The starting design is a 66-residue minibinder modelled against 2-amino-4-hydroxy-6-hydroxymethyldihydropteridine diphosphokinase from Xylanibacter caecicola, an enzyme of folate synthesis. All the structures and binding effects described here are computed, and none has been measured.

Target: MNNIIISLGSNTDQARNIILAVKMIGEMFPFAEFTEALWTEPVGMKSEKFLNCLCHIKSRDDMAAVESNLKYIERCIGRTAENSMKGIIAIDIDILKFNDTRLHTGDWQRDYIQKLIKNISF

Starting design: MTDDEIMEKLFEKFKEEYDPNPGVTEREFYKMVSTVSIAQSQSFDGDDDEEVIEKMLEIIIEAFDQ

Predicted structure:
């Protein structure tokens, strides 16, 4: 059983898109546990504020399968390359940690991740 | 009104106005909505409790209509 930490972020229709992502992730990963969400300022783009949260998933799937499932959810909610180029992110779902392996290591320095990660229980 | 009271009223209105027999339990509804409820209620600061509930319900219904 793999323990996975993911991040969710949205900067358009933020509450709607986060709720929809939480719903779809919970349907696909029945033991998913979510943190509260926080407003954050965009980094590296000019856009509306982000609403961000973290999620702990337990799954037997490998990283590639989990990634594929999360990409599918992003597409269903309406993330497009065209909008992303304009700084419009309906939803962004990233794997931050897969078991003992950290991904997106630069992102771990962000205040919202450090604040929310302590609300996740292993 | 407490966050728990807001969540109870939101689920009651959701069942009454949108989905009388939802495929989601009250516990699952709390998990989905409570993720954003505090952050979103901060955006409605200054509104009375019923206005906050109606605005949040609109957002929730939009999400479920997808």
């Amino acid at each position: 059983m793999n323990n996975i930490i993911i991040s969710l972020g949205s900067n358009t229709d933020q509450a709607r898109n986060i709720i929809l992502a939480v719903k779809m992730i919970g349907e696909m990963f029945p033991f998913a546990e979510f943190t509260e969400a926080l407003w954050t300022e965009p980094v590296g783009m000019k856009s509306e504020k982000f609403l961000n949260c973290l999620c702990h998933i337990k799954s037997r799937d490998d990283m590639a399968a989990v990634e594929s499932n999360l990409k599918y959810i992003e597409r269903c909610i309406g993330r497009t390359a065209e909008n992303s180029m304009k700084g419009i992110i309906a939803i962004d779902i990233d794997i931050l940690k897969f078991n003992d392996t950290r991904l997106h290591t630069g992102d771990w320095q962000r205040d919202y991740i450090q604040k929310l990660i302590k609300n996740i229980s292993f | 009104m407490t966050d728990d009271e807001i969540m109870e009223k939101l689920f009651e209105k959701f069942k009454e106005e949108y989905d009388p027999n939802p495929g989601v339990t009250e516990r699952e509804f709390y998990k989905m909505v409570s993720t954003v409820s505090i952050a979103q209620s901060q955006s409605f600061d200054g509104d009375d409790d019923e206005e906050v509930i109606e605005k949040m319900l609109e957002i929730i219904i939009e999400a479920f209509d997808q």

The binder sits on the target with its second and third helices. From helix 2, M32, T35, V36 and Q40 cover a largely nonpolar patch formed by the target's A15, I18, I19, V22, K23, L51 and C53. The binder's T35 and A39 also make backbone hydrogen bonds to the target's A37 and W39, respectively. From helix 3 and the tail, I59, A63, F64 and Q66 lie along the target helix that runs through A15, R16, I19, L20 and K23.

Each variant carries mutations in the binder and is compared with the working design, the best one up to that point.

Suppose Q40K/E62I/A63I were present. Would this be a poorer binder?

Prediction: Yes, much poorer. The binder's Q40 originally rests on the target's A15, E62 grazes its R16, and A63 nestles against R16 and I19. The variant has no reliable placement. Isoleucine may be too bulky for the alanine's spot, though the charge changes could also matter.

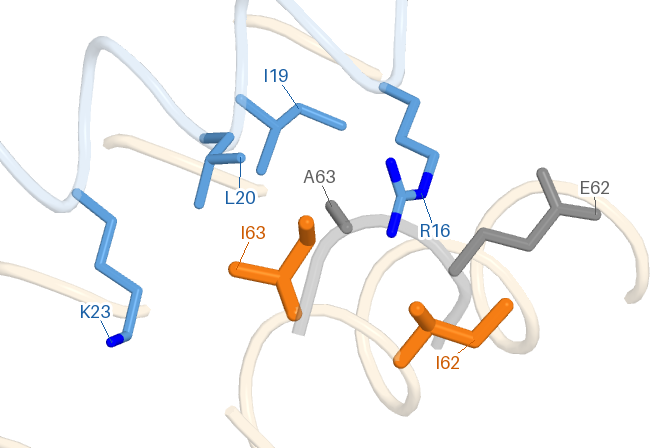
A63I and E62I near the target's R16, I19, L20 and K23, with old side chains gray, new ones orange and target residues blue. Throughout, dashed lines are the polar contacts of just the one model drawn; only those that persist from model to model count as bonds in the text.

Would T35V/I59V make the binder better?

Prediction: Probably not; it looks unchanged. Valine replaces the hydroxyl of the binder's T35 with a methyl, keeping the target's V22, C53 and the backbone bond to A37 while adding F34. The shorter V59 still reaches the target's A15 and R16. Neither mutation is kept.

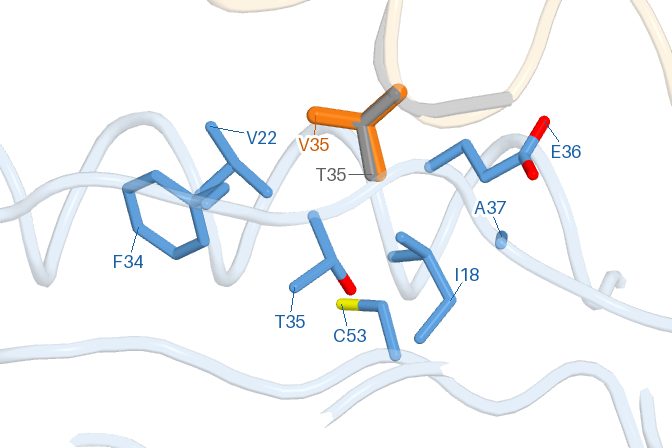
T35V among the target's V22, F34, A37 and C53.

Would M32R/I38L/A39E bind better or worse than the working design?

Prediction: Far worse. The binder's M32 lies against the target's V22 and K23, its A39 meets the target's W39, and its I38 only skims the target's E36. The variant's position is uncertain. Putting charges on two nonpolar contacts is a plausible cause, especially an arginine beside a lysine.

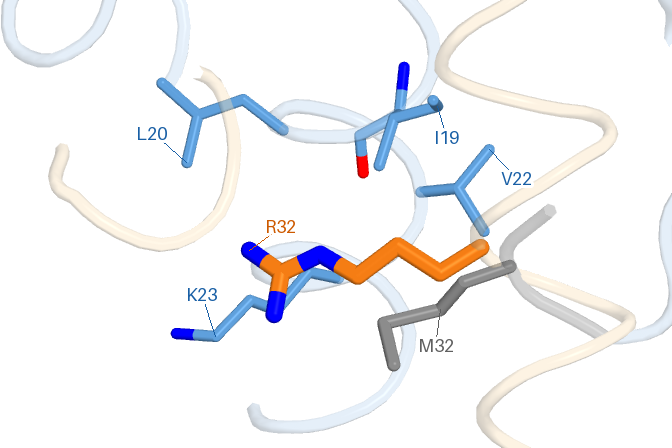
M32R near the target's V22 and K23, with the variant laid onto the earlier pose.

With I38P/A39P, is binding tightened or loosened?

Prediction: Greatly loosened, by the look of it. No dependable complex emerges. Proline has no amide hydrogen and restricts the backbone, so a consecutive pair could distort helix 2 just where the binder's A39 hydrogen-bonds to the target's W39.

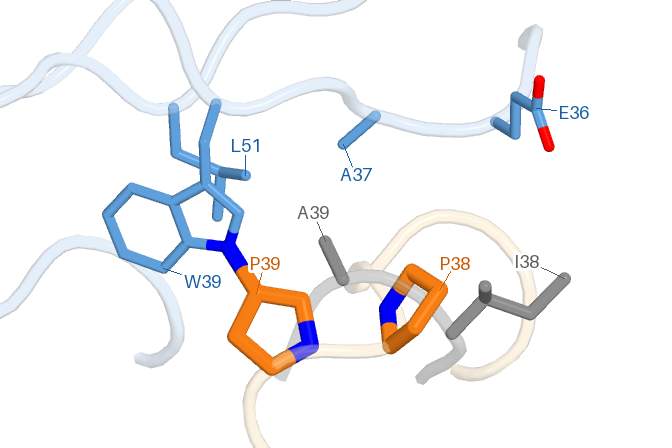
I38P and A39P beside the target's E36, A37 and W39.

Is the K31Y/F64Q version a better binder than the working design?

Prediction: No, it's a poorer one. The binder's K31 hardly reaches the target's A32, whereas F64 leans on the target's K23. The new arrangement is unresolved, but glutamine may be a weak substitute for a ring lying along lysine's hydrocarbon stem.

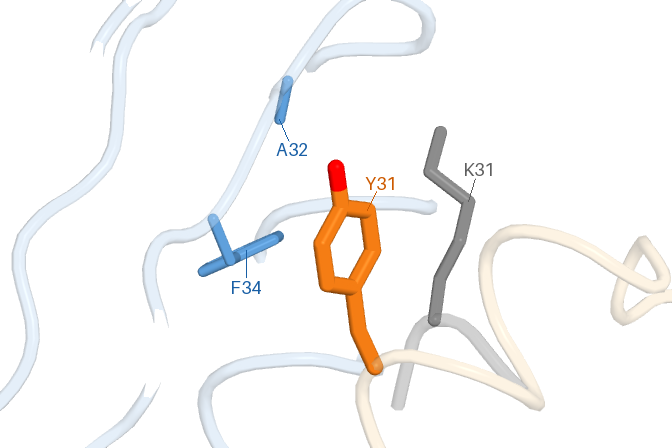
K31Y near the target's A32 and F34.

Suppose the binder carried T35G/Q40L/S43W. Would it lose ground?

Prediction: Yes, it binds less well. Glycine removes the side chain that met the target's V22 and C53, and it tends to loosen helices. Leucine replaces the glutamine at the target's A15, and a large tryptophan replaces a serine at the fringe of its W39. Without a trustworthy pose, the blame cannot be divided.

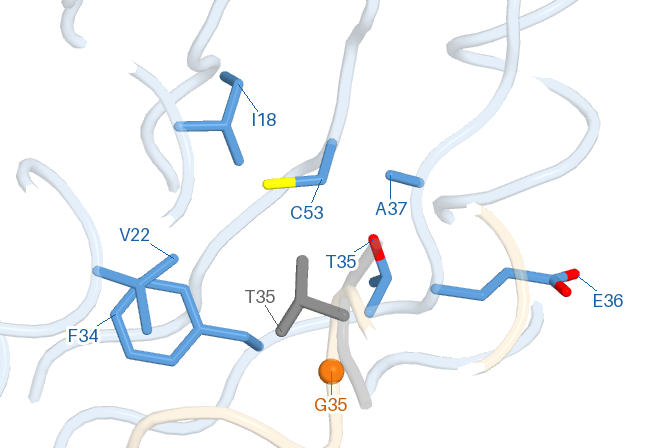
T35G facing the target's V22, F34, A37 and C53.

Would I60L/Q66F improve the binder?

Prediction: Probably not; it looks about the same. L60 engages the target's I19 more fully than isoleucine did. F66 keeps the target's L20 and trades R16 for M24 and C76. Elsewhere, the binder's I59 gains I19 and its E62 forms a salt bridge with R16, but its T35 loses C53 and its A63 loses I19. Gains and losses may cancel, and the starting design stays.

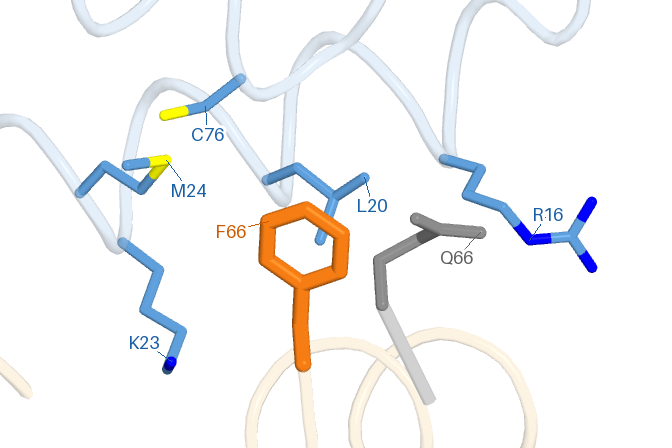
Q66F among the target's R16, L20, M24 and C76.

Would I60G/E62N/A63S bind better or worse?

Prediction: Much worse. The binder's I60 and E62 touch the target only lightly, while A63 sits against the target's R16 and I19. The variant cannot be placed with confidence. Glycine, asparagine and serine all favor helices less than the residues they replace, so together they may weaken helix 3.

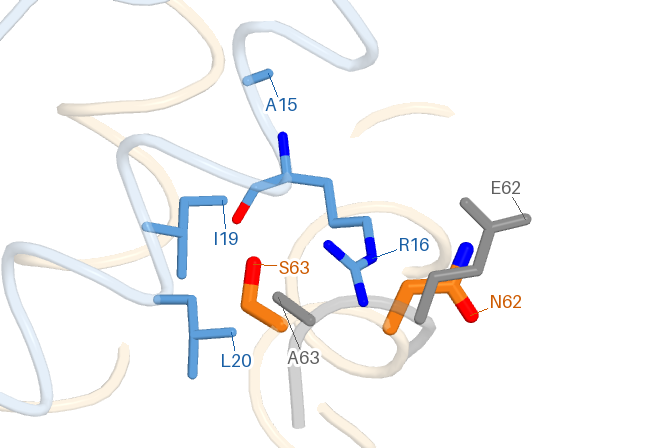
A63S and E62N near the target's R16 and I19, with the variant laid onto the earlier pose.

Does K31R/T35V tighten or loosen binding?

Prediction: It appears to tighten it. V35 again adds the target's F34 to V22 and C53 and preserves the backbone bond to A37, a sensible fit for a nonpolar site. R31 makes no lasting contact, giving up lysine's faint touch on the target's A32. Since T35V brought no gain alongside I59V, the credit stays with the pair. Both mutations enter the working design.

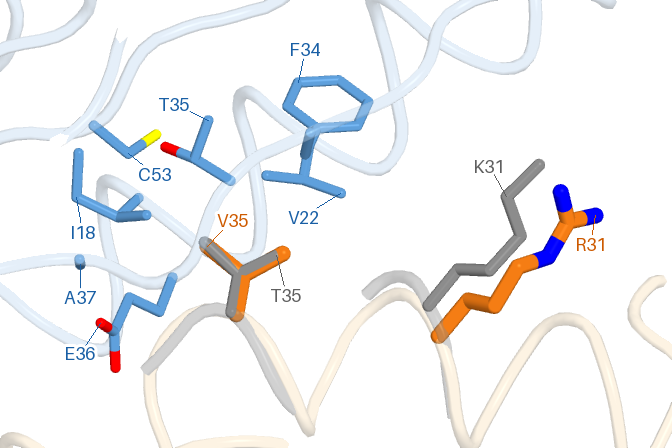
T35V and K31R, shown with the target's V22, F34, A37 and C53.

On this new background, is the I38P/A39P version the better binder?

Prediction: No, it's far poorer. Once more there is no convincing pose to replace the one in which the binder's A39 holds the target's W39. The changes earlier in helix 2 do not appear to offset the double proline.

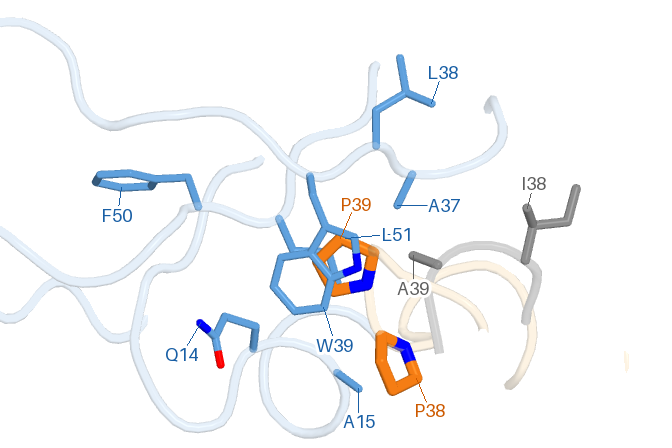
I38P and A39P near the target's A37, W39 and L51, with the variant laid onto the earlier pose.

Suppose V36I/I59R were introduced. Would binding suffer?

Prediction: Yes, severely. The binder's V36 fits among the target's A15, I18 and I19, and I59 covers its A15 and R16. The variant finds no clear seat. An extra carbon might crowd the first site, while arginine at the second would bring like charges together.

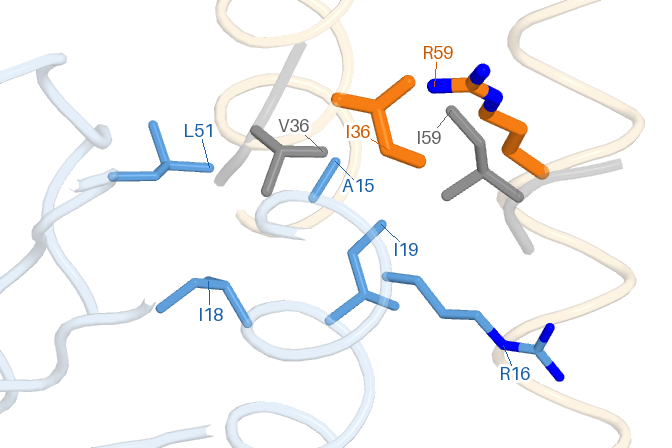
V36I and I59R around the target's A15, R16, I18 and I19.

Would V36E/Q42H make a better binder?

Prediction: Probably not; it looks far worse. The binder's Q42 is marginal, just brushing the target's W39, so suspicion falls on position 36. The pose is unreliable, but a carboxylate would be costly to bury among the target's A15, I18 and I19.

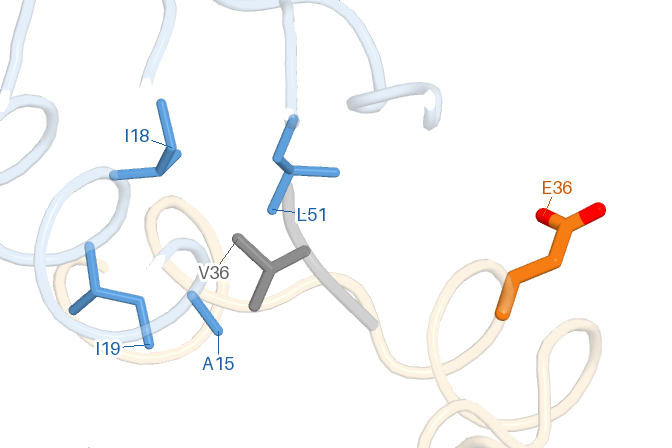
V36E by the target's A15, I18, I19 and L51, with the variant laid onto the earlier pose.

How would S43T/F64K compare with the working design?

Prediction: It binds far less well. Threonine is a modest change at the edge of the target's W39. Lysine, however, replaces the ring against the target's K23 with a positive charge. Lost packing and repulsion are reasonable guesses, with no firm pose to confirm them.

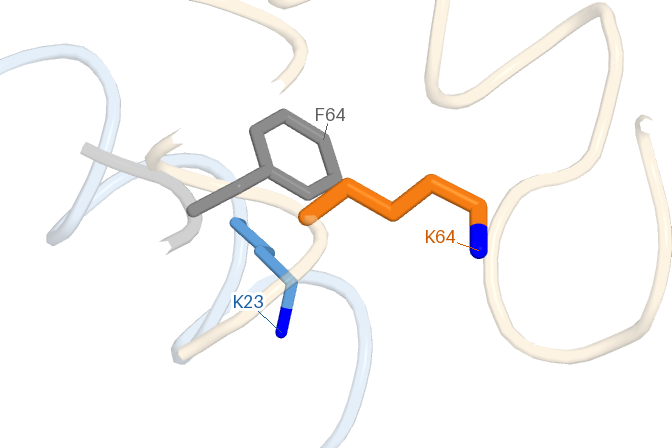
F64K next to the target's K23.

With E62R/F64K, is the grip tighter or looser?

Prediction: Much looser, it seems. Lysine again replaces the ring at the target's K23, and the glutamate near its R16 becomes arginine. The docking is uncertain, but both mutations add positive charge opposite a helix face that is already positive.

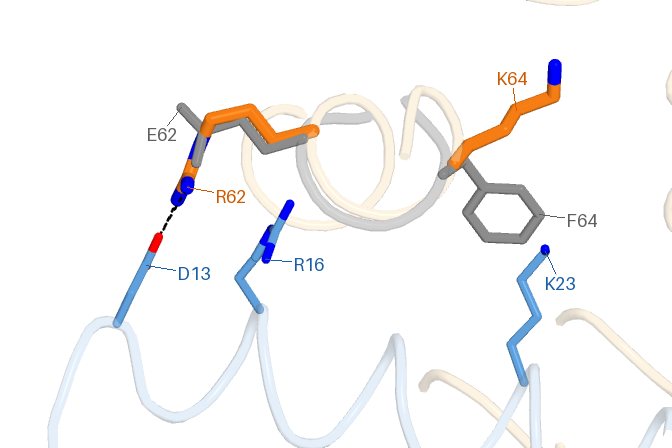
E62R and F64K with the target's D13, R16 and K23.

Is the Q40E/E62V version an improvement?

Prediction: No, it's a poorer binder. E40 only grazes the target's A15, where glutamine sat snugly, and V62 loses the light touch on its R16. The binder's I59 also loses R16, although M32 gains the target's I19. The hold around A15 and R16 seems to slacken, perhaps partly because a charged E40 prefers solvent.

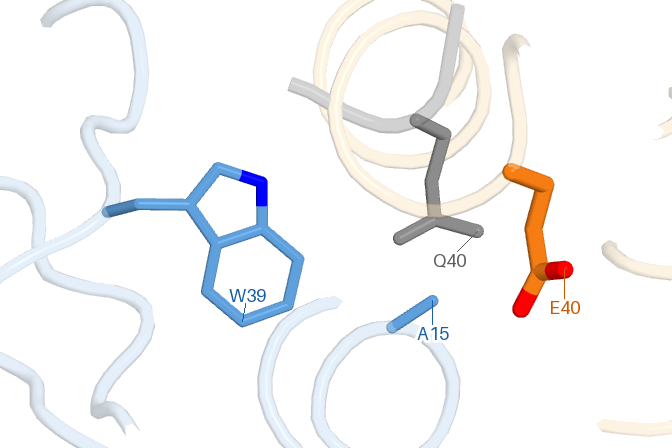
Q40E near the target's A15 and W39.

Suppose E26D/I38P were present. Would the binder be poorer for it?

Prediction: No, it would be far better. The contacts don't explain why: the binder's position 26 stays off the interface, and P38 skims the target's E36 much as isoleucine did. An effect on the shape of helix 2 is possible. Proline can evidently be accommodated at 38, which points to A39P, or the pairing, as the earlier problem. Both mutations are carried forward.

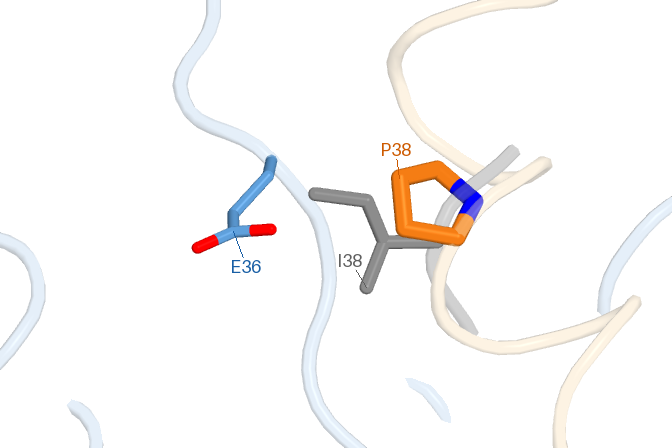
I38P beside the target's E36.

Would S43K/I60V/E62S make the binder better?

Prediction: Probably, yes. K43 lies against the target's W39, which serine scarcely reached, and lysine's long stem and positive tip both suit an aromatic face. V60 remains at the margin of the target's I19. Position 62, which by now rests against the target's R16, exchanges that packing for a backbone hydrogen bond to it. All three join the working design, with their separate contributions unknown.

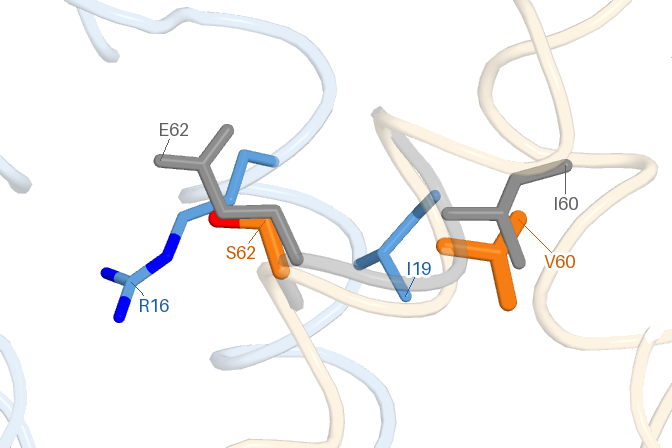
E62S and I60V near the target's R16 and I19.

Would D3V/A39P/A63V bind better or worse than that design?

Prediction: Far worse. The binder's position 3 is away from the target before and after. P39 loses both the hydrogen bond and the packing with the target's W39. V63 retains the target's I19 and L20 but lets go of R16. The binder's Q40 also loses A15 and S62 its bond to R16, while M32 picks up I19. The variant again places prolines side by side, and the larger valine may push helix 3 aside.

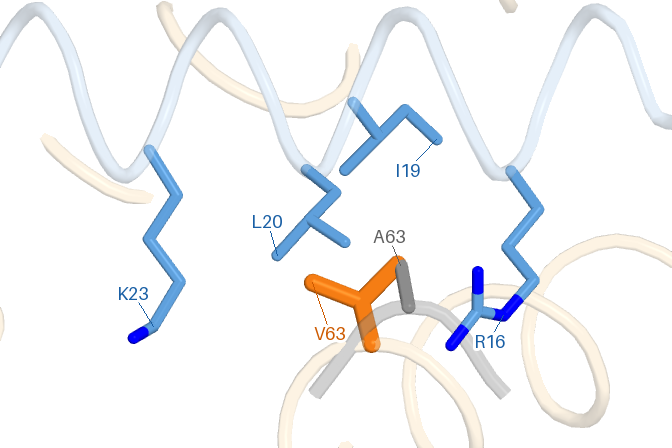
A63V against the target's R16, I19, L20 and K23.

With M32L/F64V, is binding tightened or loosened?

Prediction: Greatly loosened, by the look of it. L32 keeps the target's V22 and K23 and adds I19, and V64 still touches K23, but the binder's V36 loses the target's L51. The contacts explain little of so large a drop. Valine may cover K23 less well than a ring, or branched leucine may shift helix 2.

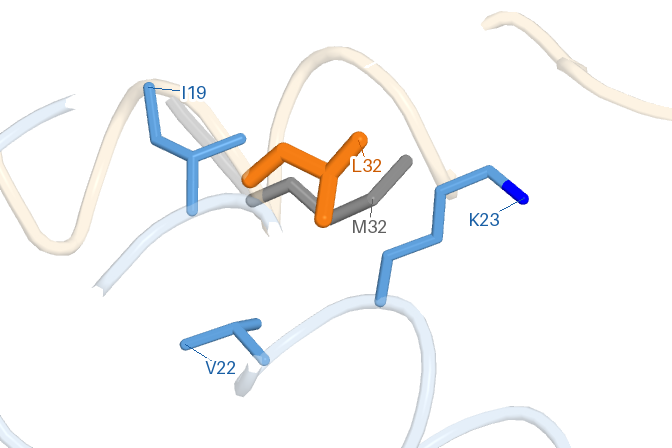
M32L among the target's I19, V22 and K23.

The best design overall carries E26D/K31R/T35V/I38P/S43K/I60V/E62S. It is predicted to bind far better than the start, with a confidently modelled interface.

Final design: MTDDEIMEKLFEKFKEEYDPNPGVTDREFYRMVSVVSPAQSQKFDGDDDEEVIEKMLEIVISAFDQ

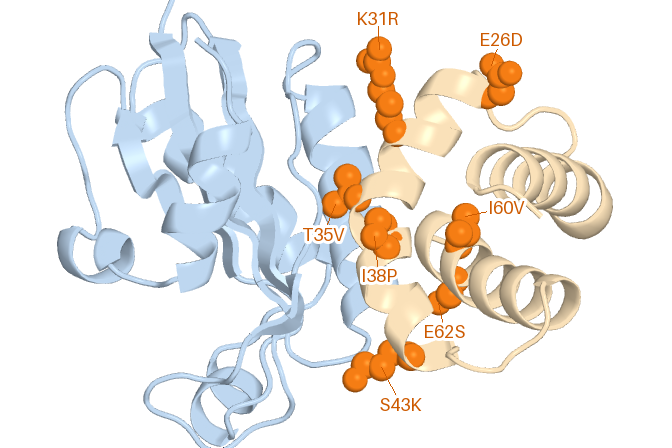
The final complex, with the target pale blue, the binder pale orange and side chains that differ from the start as orange spheres.

So what does this target want? The predictions favor a closely fitted nonpolar center on helix 2: methionine at binder position 32 against the target's V22 and K23, valine at 35 against V22, F34 and C53, and valine at 36 among A15, I18, I19 and L51. They also favor keeping the backbone bonds from binder positions 35 and 39 to the target's A37 and W39. Alanine at 39 and lysine at 43 lie against that tryptophan, and a neutral glutamine at 40 meets the target's A15.

Along helix 3, the favored binder has a branched nonpolar residue at 59, a small alanine at 63 and an aromatic ring at 64, with S62 and Q66 meeting the target's R16. D26 and P38 are worth keeping as a pair, although their predicted benefit is unexplained.

The predictions disfavor charges in the nonpolar center, positive residues facing the target's R16 and K23, extra bulk at binder position 63, replacement of the ring at 64, and proline at 39 beside proline at 38. Every mutation was tried in combination, so these preferences for individual positions remain inferences.